# Mutating a minibinder against FliJ

The target is the flagellar protein FliJ from Lysobacter.

Target sequence: MNRKPSAAVSTLLRWREFEEARASTAFLQRCHETRQALSRMQEAQDVLQAINARREELLAADSVDLVLLQAVDSFEAQAWSRLDTRRDEHAAARRQQDAAQDEHVAARARTRVAQTRHERLRAGERDQEEKLMFDRMADLYASHRSDRA

Starting binder sequence: SSGKKSARIPKKIEKKPKRILKSTKSALRDDLDDDDDDLDDDDREEKPRRYASMAFSKILKLALGSGLPNKDVQKHARKAHDYSNEIKAEFR

Backbone model:
């Protein structure tokens, strides 16, 4: 059975919709990863605030434990370096998220082009089917000449 | 720990997830401002805190390396901590 041109475009449209769904899922996954990277960065910031509170406690004592104070100071230096790392990770996740957003937008645009083409072909096919049905009715009314051929 | 930070999420972070979730309306235009640095406000507060911490660390290291008695080193460390807190308070 010969298929209408809109049937071939309908198959393409379903493939475009599948591609768009994949791009949307990938984008949402990147959004999730960006939120995780941000949460880890905020955890690193919280560690720095906890270190400051511990330093204040040590310095408020009547006798300051200088060994502990040195250790807290060294740990703070490491905590700043770790925050830098978490910030870079968040920036990288943001770039991957932006790239996935661009791919999703492009996939959506291809789907919309396919949708518009499919709708135009269907409208033309409906018009042609109506014409052919009318012509067939006229042939049948004019008698059964095709039966004698 | 100074957990006040954990309860207060930067509003840029909240807005970003919301705009991202609306990406199914991509043909309706996501705003072009989504490339903003989400941490600009946090960076303004973070730089003074980092500077204050580095200043404290430098003063502490100098005092520890000076050969001064521990009581004198403690005095300098307390002064450096007070200066560090003054720096942070100035930028709030």
């Amino acid at each position: 059975m010969n298929r209408k041109p809109s049937a071939a475009v309908s198959t393409l449209l379903r493939w475009r919709e599948f591609e768009e769904a994949r791009a949307s899922t990938a984008f949402l996954q990147r959004c999730h990863e960006t939120r995780q990277a941000l949460s880890r960065m905020q955890e690193a910031q919280d560690v720095l605030q906890a270190i400051n509170a511990r330093r204040e406690e040590l310095l408020a004592a009547d006798s300051v434990d200088l060994v502990l104070l040195q250790a807290v100071d060294s740990f703070e230096a490491q905590a700043w370096s770790r925050l830098d790392t978490r910030r870079d990770e968040h920036a990288a996740a943001r770039r991957q998220q932006d790239a996935a957003q661009d791919e999703h937008v492009a996939a959506r645009a291809r789907t919309r082009v396919a949708q518009t083409r499919h709708e135009r072909l269907r409208a033309g096919e409906r018009d042609q089917e109506e014409k052919l049905m009318f012509d067939r009715m006229a042939d049948l009314y004019a008698s059964h000449r095709s039966d004698r051929a | 720990s100074s957990g006040k930070k954990s309860a207060r999420i930067p509003k840029k972070i909240e807005k970003k997830p919301k705009r991202i979730l609306k990406s199914t309306k991509s043909a309706l235009r996501d705003d072009l401002d989504d490339d903003d640095d989400d941490l600009d406000d946090d960076d303004r507060e973070e730089k003074p805190r980092r500077y204050a911490s580095m200043a404290f660390s430098k003063i502490l290291k100098l005092a520890l390396g000076s050969g001064l008695p521990n009581k004198d080193v403690q005095k300098h460390a307390r002064k450096a901590h007070d200066y560090s807190n003054e720096i942070k308070a100035e930028f709030r």

Nothing here is measured in a lab: every structure and every effect is a computed prediction.

## Round 1: L60H

Q: Leu60, in binder helix 2, rests against target Leu69 and Asp73. Does L60H tighten or loosen the modelled complex?

A: It loosens the modelled complex greatly, so Leu60 stays. The variant cannot be placed reliably on the target. A polar ring is probably a poor substitute for leucine's branched, nonpolar shape.

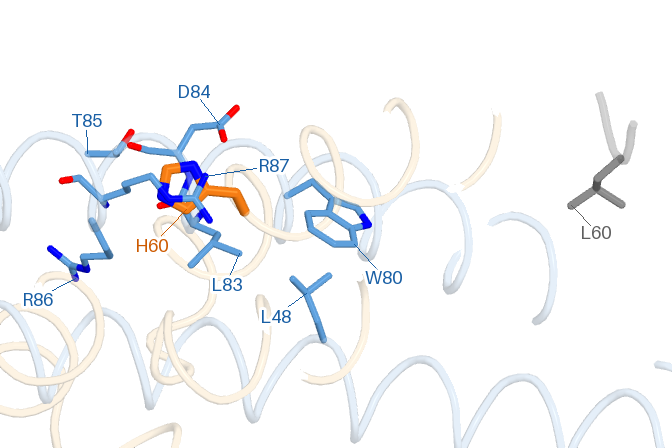
L60H laid onto the earlier pose, with the old side chain gray, the new one orange, and target residues including Trp80, Leu83, Asp84 and Arg87 blue. Throughout, dashed lines are the polar contacts of just the one model drawn; a bond that most other predictions lack is treated as absent in the text.

## Round 2: K5E

Q: Lys5, in a binder loop, has no lasting contact with FliJ. Is K5E a predicted improvement?

A: No; predicted binding is about the same, and the mutation is dropped. The pose shifts, but Glu5 also makes no stable contact, which may be why reversing the charge matters little.

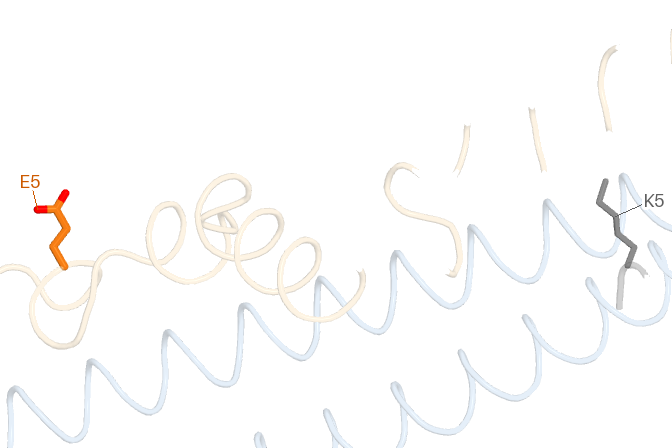
K5E, with the old binder laid onto the new pose and no target residue close enough to draw.

## Round 3: I20M

Q: Ile20, in binder helix 1, does not consistently touch the target. What is the expected effect of I20M?

A: Essentially none is expected, and Ile20 stays. Although the pose moves, methionine likewise finds no regular partner on FliJ.

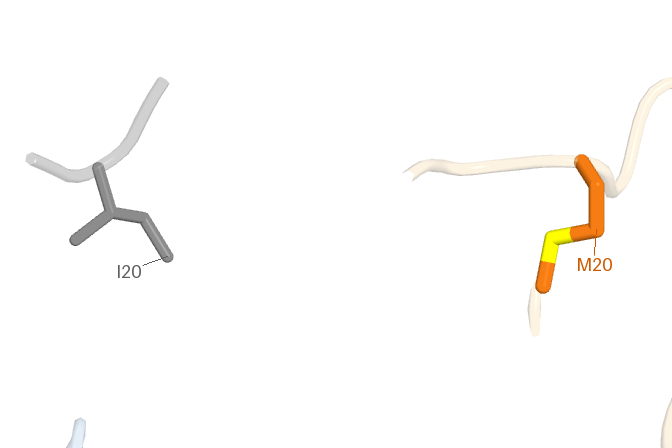
I20M, with the old binder laid onto the new pose and no target residue in range.

## Round 4: H81L

Q: His81, in binder helix 3, lies against target Glu56 and Leu59. In the model, does H81L tighten or loosen the complex?

A: It tightens the modelled complex, and the variant becomes the parent sequence. Leu81 touches the same residues in a shifted pose. Binder Leu64 gains contact with target Leu66, and binder Lys88 escapes the like charge of target Arg55. Conversely, binder Glu46 nears the like charge of target Asp84, and binder Arg78 loses its hydrogen bond to the target's Asp62 backbone. Removing the histidine ring may let the helices settle better overall.

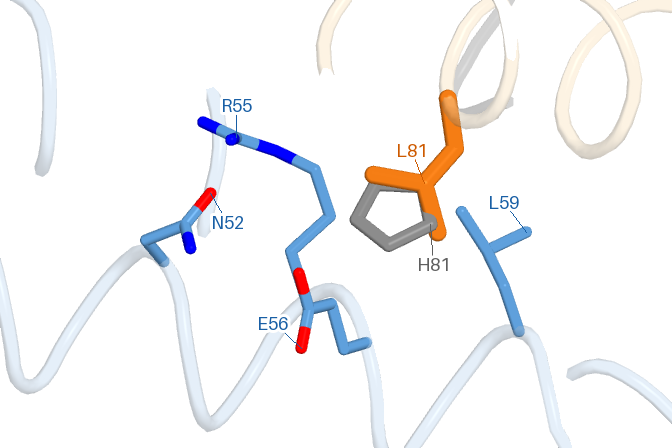
H81L beside target Asn52, Arg55, Glu56 and Leu59.

## Round 5: R50H

Q: Arg50, in binder helix 2, leans on target Trp80 and forms a salt bridge with target Asp84. Does R50H improve predicted binding?

A: No, it is a large predicted regression, and Arg50 stays. No trustworthy pose emerges. Histidine is shorter and mostly neutral, so it probably cannot replace the salt bridge.

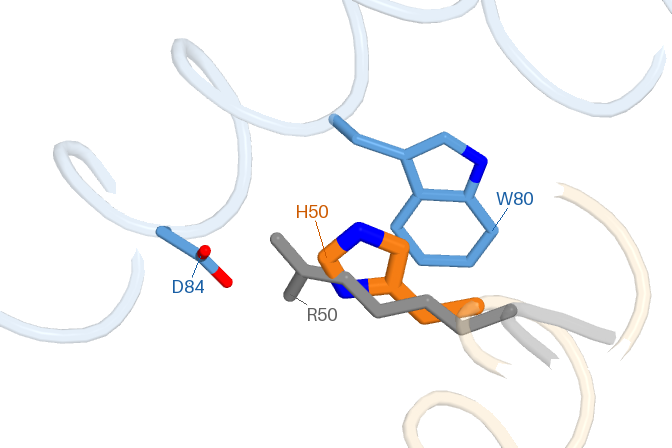
R50H beside target Trp80 and Asp84.

## Round 6: E46I

Q: Glu46, in binder helix 2, touches target Trp80, pairs with target Arg87 and sits near the like charge of target Asp84. What should E46I do to binding?

A: It is expected to diminish binding sharply and is dropped. Ile46 contacts target Trp80, Leu83 and Arg87 but cannot form a salt bridge. The pose shifts: binder Asn85 gains a hydrogen bond to target Glu56, while binder Phe56 and Gln74 lose contact with target Leu69 and Leu66, respectively. This rearrangement may matter more than the missing charge itself.

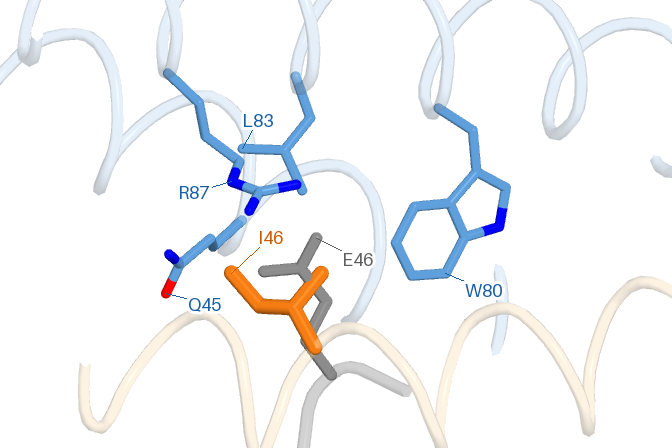
E46I beside target Gln45, Trp80, Leu83 and Arg87.

## Round 7: A77G

Q: Ala77, in binder helix 3, just grazes target Leu59 and Leu69. Does A77G tighten or loosen the computed complex?

A: The computed complex is much looser, so Ala77 stays. The variant's placement is uncertain. Glycine may destabilize the helix, and losing the methyl group may leave a gap beside the target leucines.

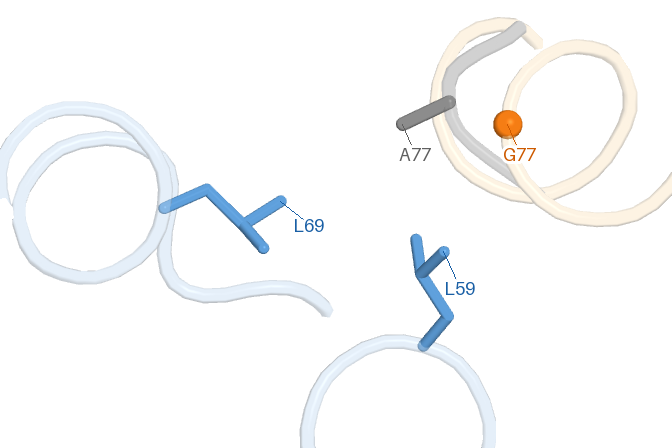
A77G beside target Leu59 and Leu69.

## Round 8: L81N

Q: Leu81, in binder helix 3, contacts target Glu56 and Leu59. Is L81N a predicted improvement?

A: No; predicted binding is neither clearly better nor worse, and the parent sequence stands. Asn81 still touches target Leu59 and hydrogen-bonds to target Arg55 and Glu56. The shifted pose adds hydrogen bonds elsewhere, though binder Arg78 stops resting on target Leu59. Polar contacts plausibly make up for reduced nonpolar packing.

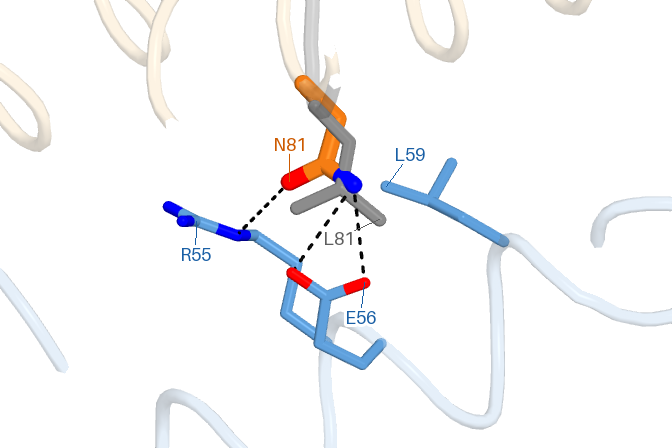
L81N beside target Arg55, Glu56 and Leu59.

## Round 9: L60M

Q: Leu60, in binder helix 2, sits against target Leu69 and Asp73. What is the expected effect of L60M?

A: Binding is expected to weaken greatly, and Leu60 stays. As with histidine, there is no dependable pose. Since methionine is also hydrophobic, the site seems to need leucine's shape as well as its nonpolar character.

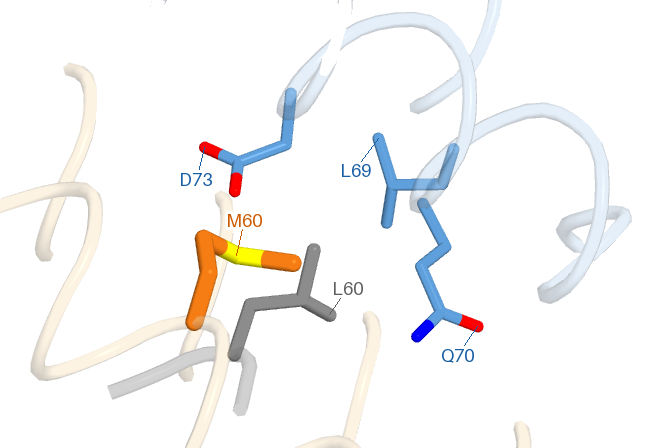
L60M beside target Leu69, Gln70 and Asp73.

## Round 10: P48I

Q: Pro48, in binder helix 2, makes no persistent target contact. Does P48I tighten or loosen the modelled complex?

A: It tightens the modelled complex and joins H81L in the parent sequence. Ile48 makes no persistent contact either, but the pose shifts. Binder Glu46 hydrogen-bonds to target Gln45 and moves clear of target Asp84, while binder Arg78 regains the target's Asp62 backbone. Some packing on target Leu66 and Leu69 is lost. Proline lacks the backbone hydrogen that helices use for bonding, so replacing it probably steadies helix 2.

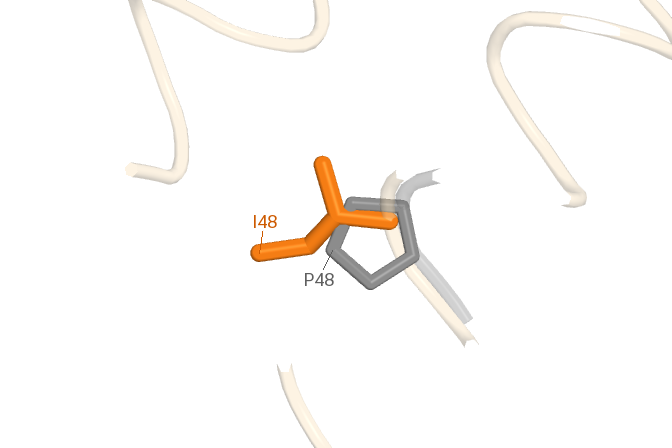
P48I, with no target residue near enough to show.

## Round 11: Q74A

Q: Gln74, in binder helix 3, touches target Val64 and Leu66 and hydrogen-bonds to that valine's backbone. Does Q74A improve predicted binding?

A: No; predicted binding is roughly unchanged, and Gln74 stays. Ala74 keeps only the packing against target Val64, and binder Arg78 loses its bond to the target's Asp62 backbone. These hydrogen bonds to the target loop appear dispensable.

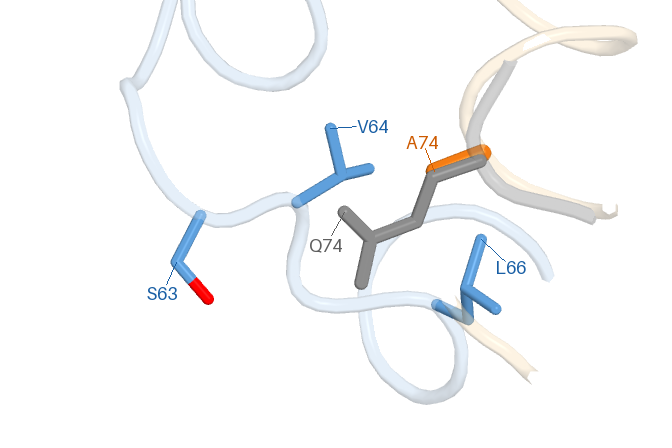
Q74A beside target Ser63, Val64 and Leu66.

## Round 12: R50Y

Q: Arg50, in binder helix 2, still touches target Trp80 and pairs with target Asp84. What effect is expected from R50Y?

A: It is expected to diminish binding greatly and is discarded. Tyr50 keeps contact with target Trp80, but the salt bridge disappears and the pose shifts, moving binder Gln74 from target Leu66 toward Asp62 and Ser63. Together with R50H, this suggests that a ring cannot replace arginine's charge and reach.

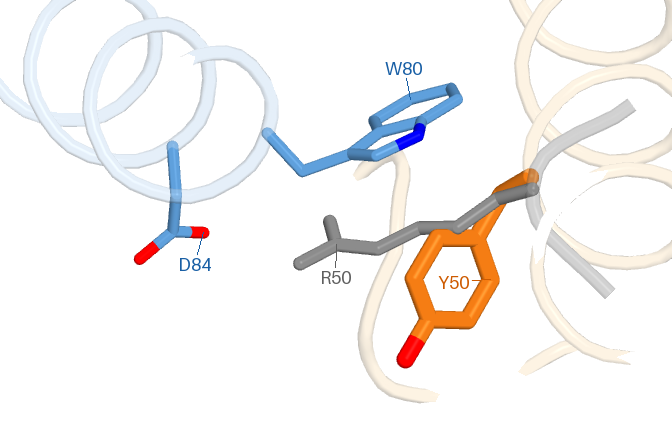
R50Y beside target Trp80 and Asp84.

## Round 13: E46I

Q: With Ile48 now in binder helix 2, nearby Glu46 hydrogen-bonds to target Gln45, touches target Trp80 and Leu83, and pairs with target Arg87. Does E46I tighten or loosen this modelled complex?

A: Neither; modelled binding is about the same, and Glu46 stays. Ile46 only brushes those residues, while binder Ser53 gains contact with target Trp80. The contacts alone do not explain the contrast with round 6. Perhaps the helix, relieved of proline, holds its position without the salt bridge.

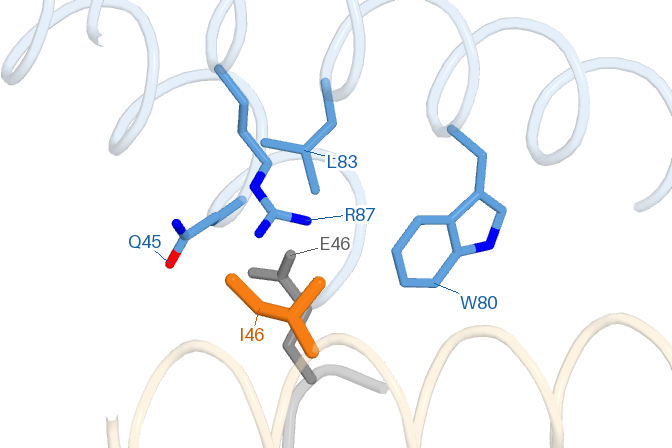
E46I beside target Gln45, Trp80, Leu83 and Arg87.

## Round 14: L81N

Q: Leu81, in binder helix 3, still lies against target Glu56 and Leu59. Is L81N a predicted improvement now that the parent sequence carries P48I?

A: No; predicted binding again holds about level, and Leu81 stays. Asn81 hydrogen-bonds to target Glu56 and touches target Leu59, with some packing gained and lost elsewhere. This partly charged, partly nonpolar patch seems to accept either chemistry.

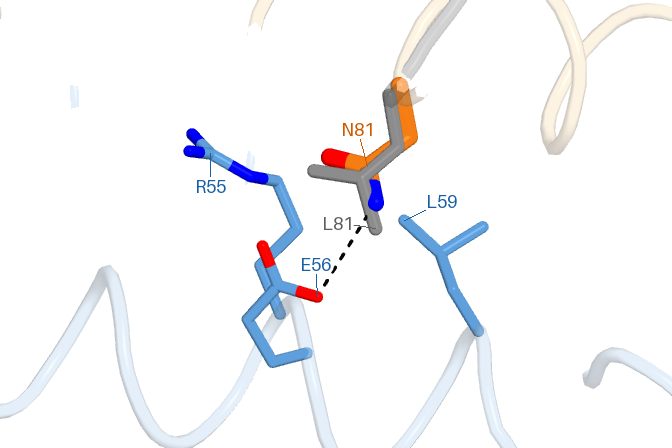
L81N beside target Arg55, Glu56 and Leu59.

## Round 15: Q74I

Q: Gln74, in binder helix 3, bonds to the target's Val64 backbone and rests against target Val64 and Leu66. What is the expected effect of Q74I?

A: Little or none is expected, and the parent sequence stands. Ile74 touches both residues without the hydrogen bond, and binder Arg78 lets go of the target's Asp62 backbone. As with alanine, those bonds seem to contribute little.

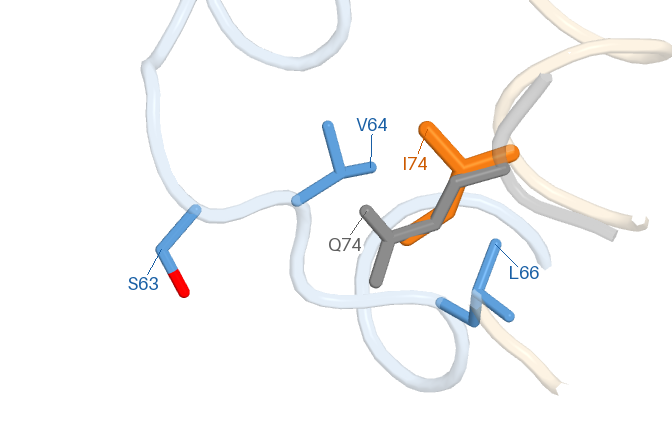
Q74I beside target Ser63, Val64 and Leu66.

## The final design: H81L and P48I

The best design carries H81L and P48I. Its predicted binding is far better than the starting binder's, and its interface is modelled with confidence.

Final binder sequence: SSGKKSARIPKKIEKKPKRILKSTKSALRDDLDDDDDDLDDDDREEKIRRYASMAFSKILKLALGSGLPNKDVQKHARKALDYSNEIKAEFR

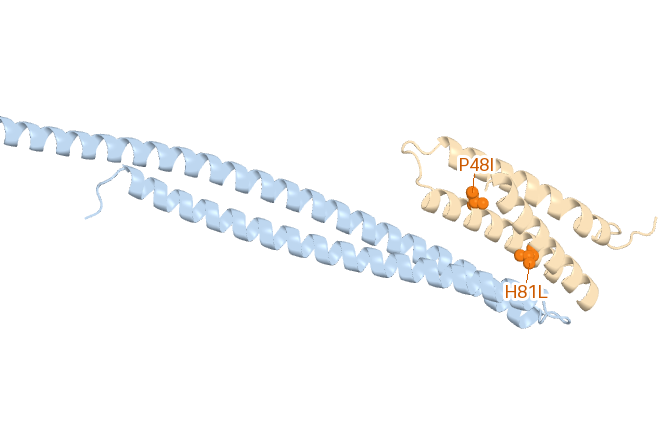
The final complex, with the target pale blue, the binder pale orange, and binder Ile48 and Leu81 as orange spheres.

## What FliJ wants from a binder

The predictions favor an interface carried by binder helices 2 and 3. Position 50 appears to need a long, positive side chain that lies against target Trp80 and reaches target Asp84. Position 60 favors leucine against target Leu69 and Asp73. Position 81, facing target Glu56 and Leu59, does better with leucine than histidine, and asparagine serves about as well as leucine.

Binder position 74 tolerates alanine or isoleucine. Glutamate, paired with target Arg87, is the safer choice at binder position 46, where isoleucine is tolerated only alongside P48I. Other modelled contacts remain untested, including those of binder Asp43, Ser53 and Ser57 with target Arg87, Glu76 and Asp73, respectively.

In the binder, the predictions disfavor histidine or tyrosine at 50 and histidine or methionine at 60. They also disfavor proline at 48 and glycine at 77, suggesting that helix-weakening residues are best avoided even where they have little contact with FliJ.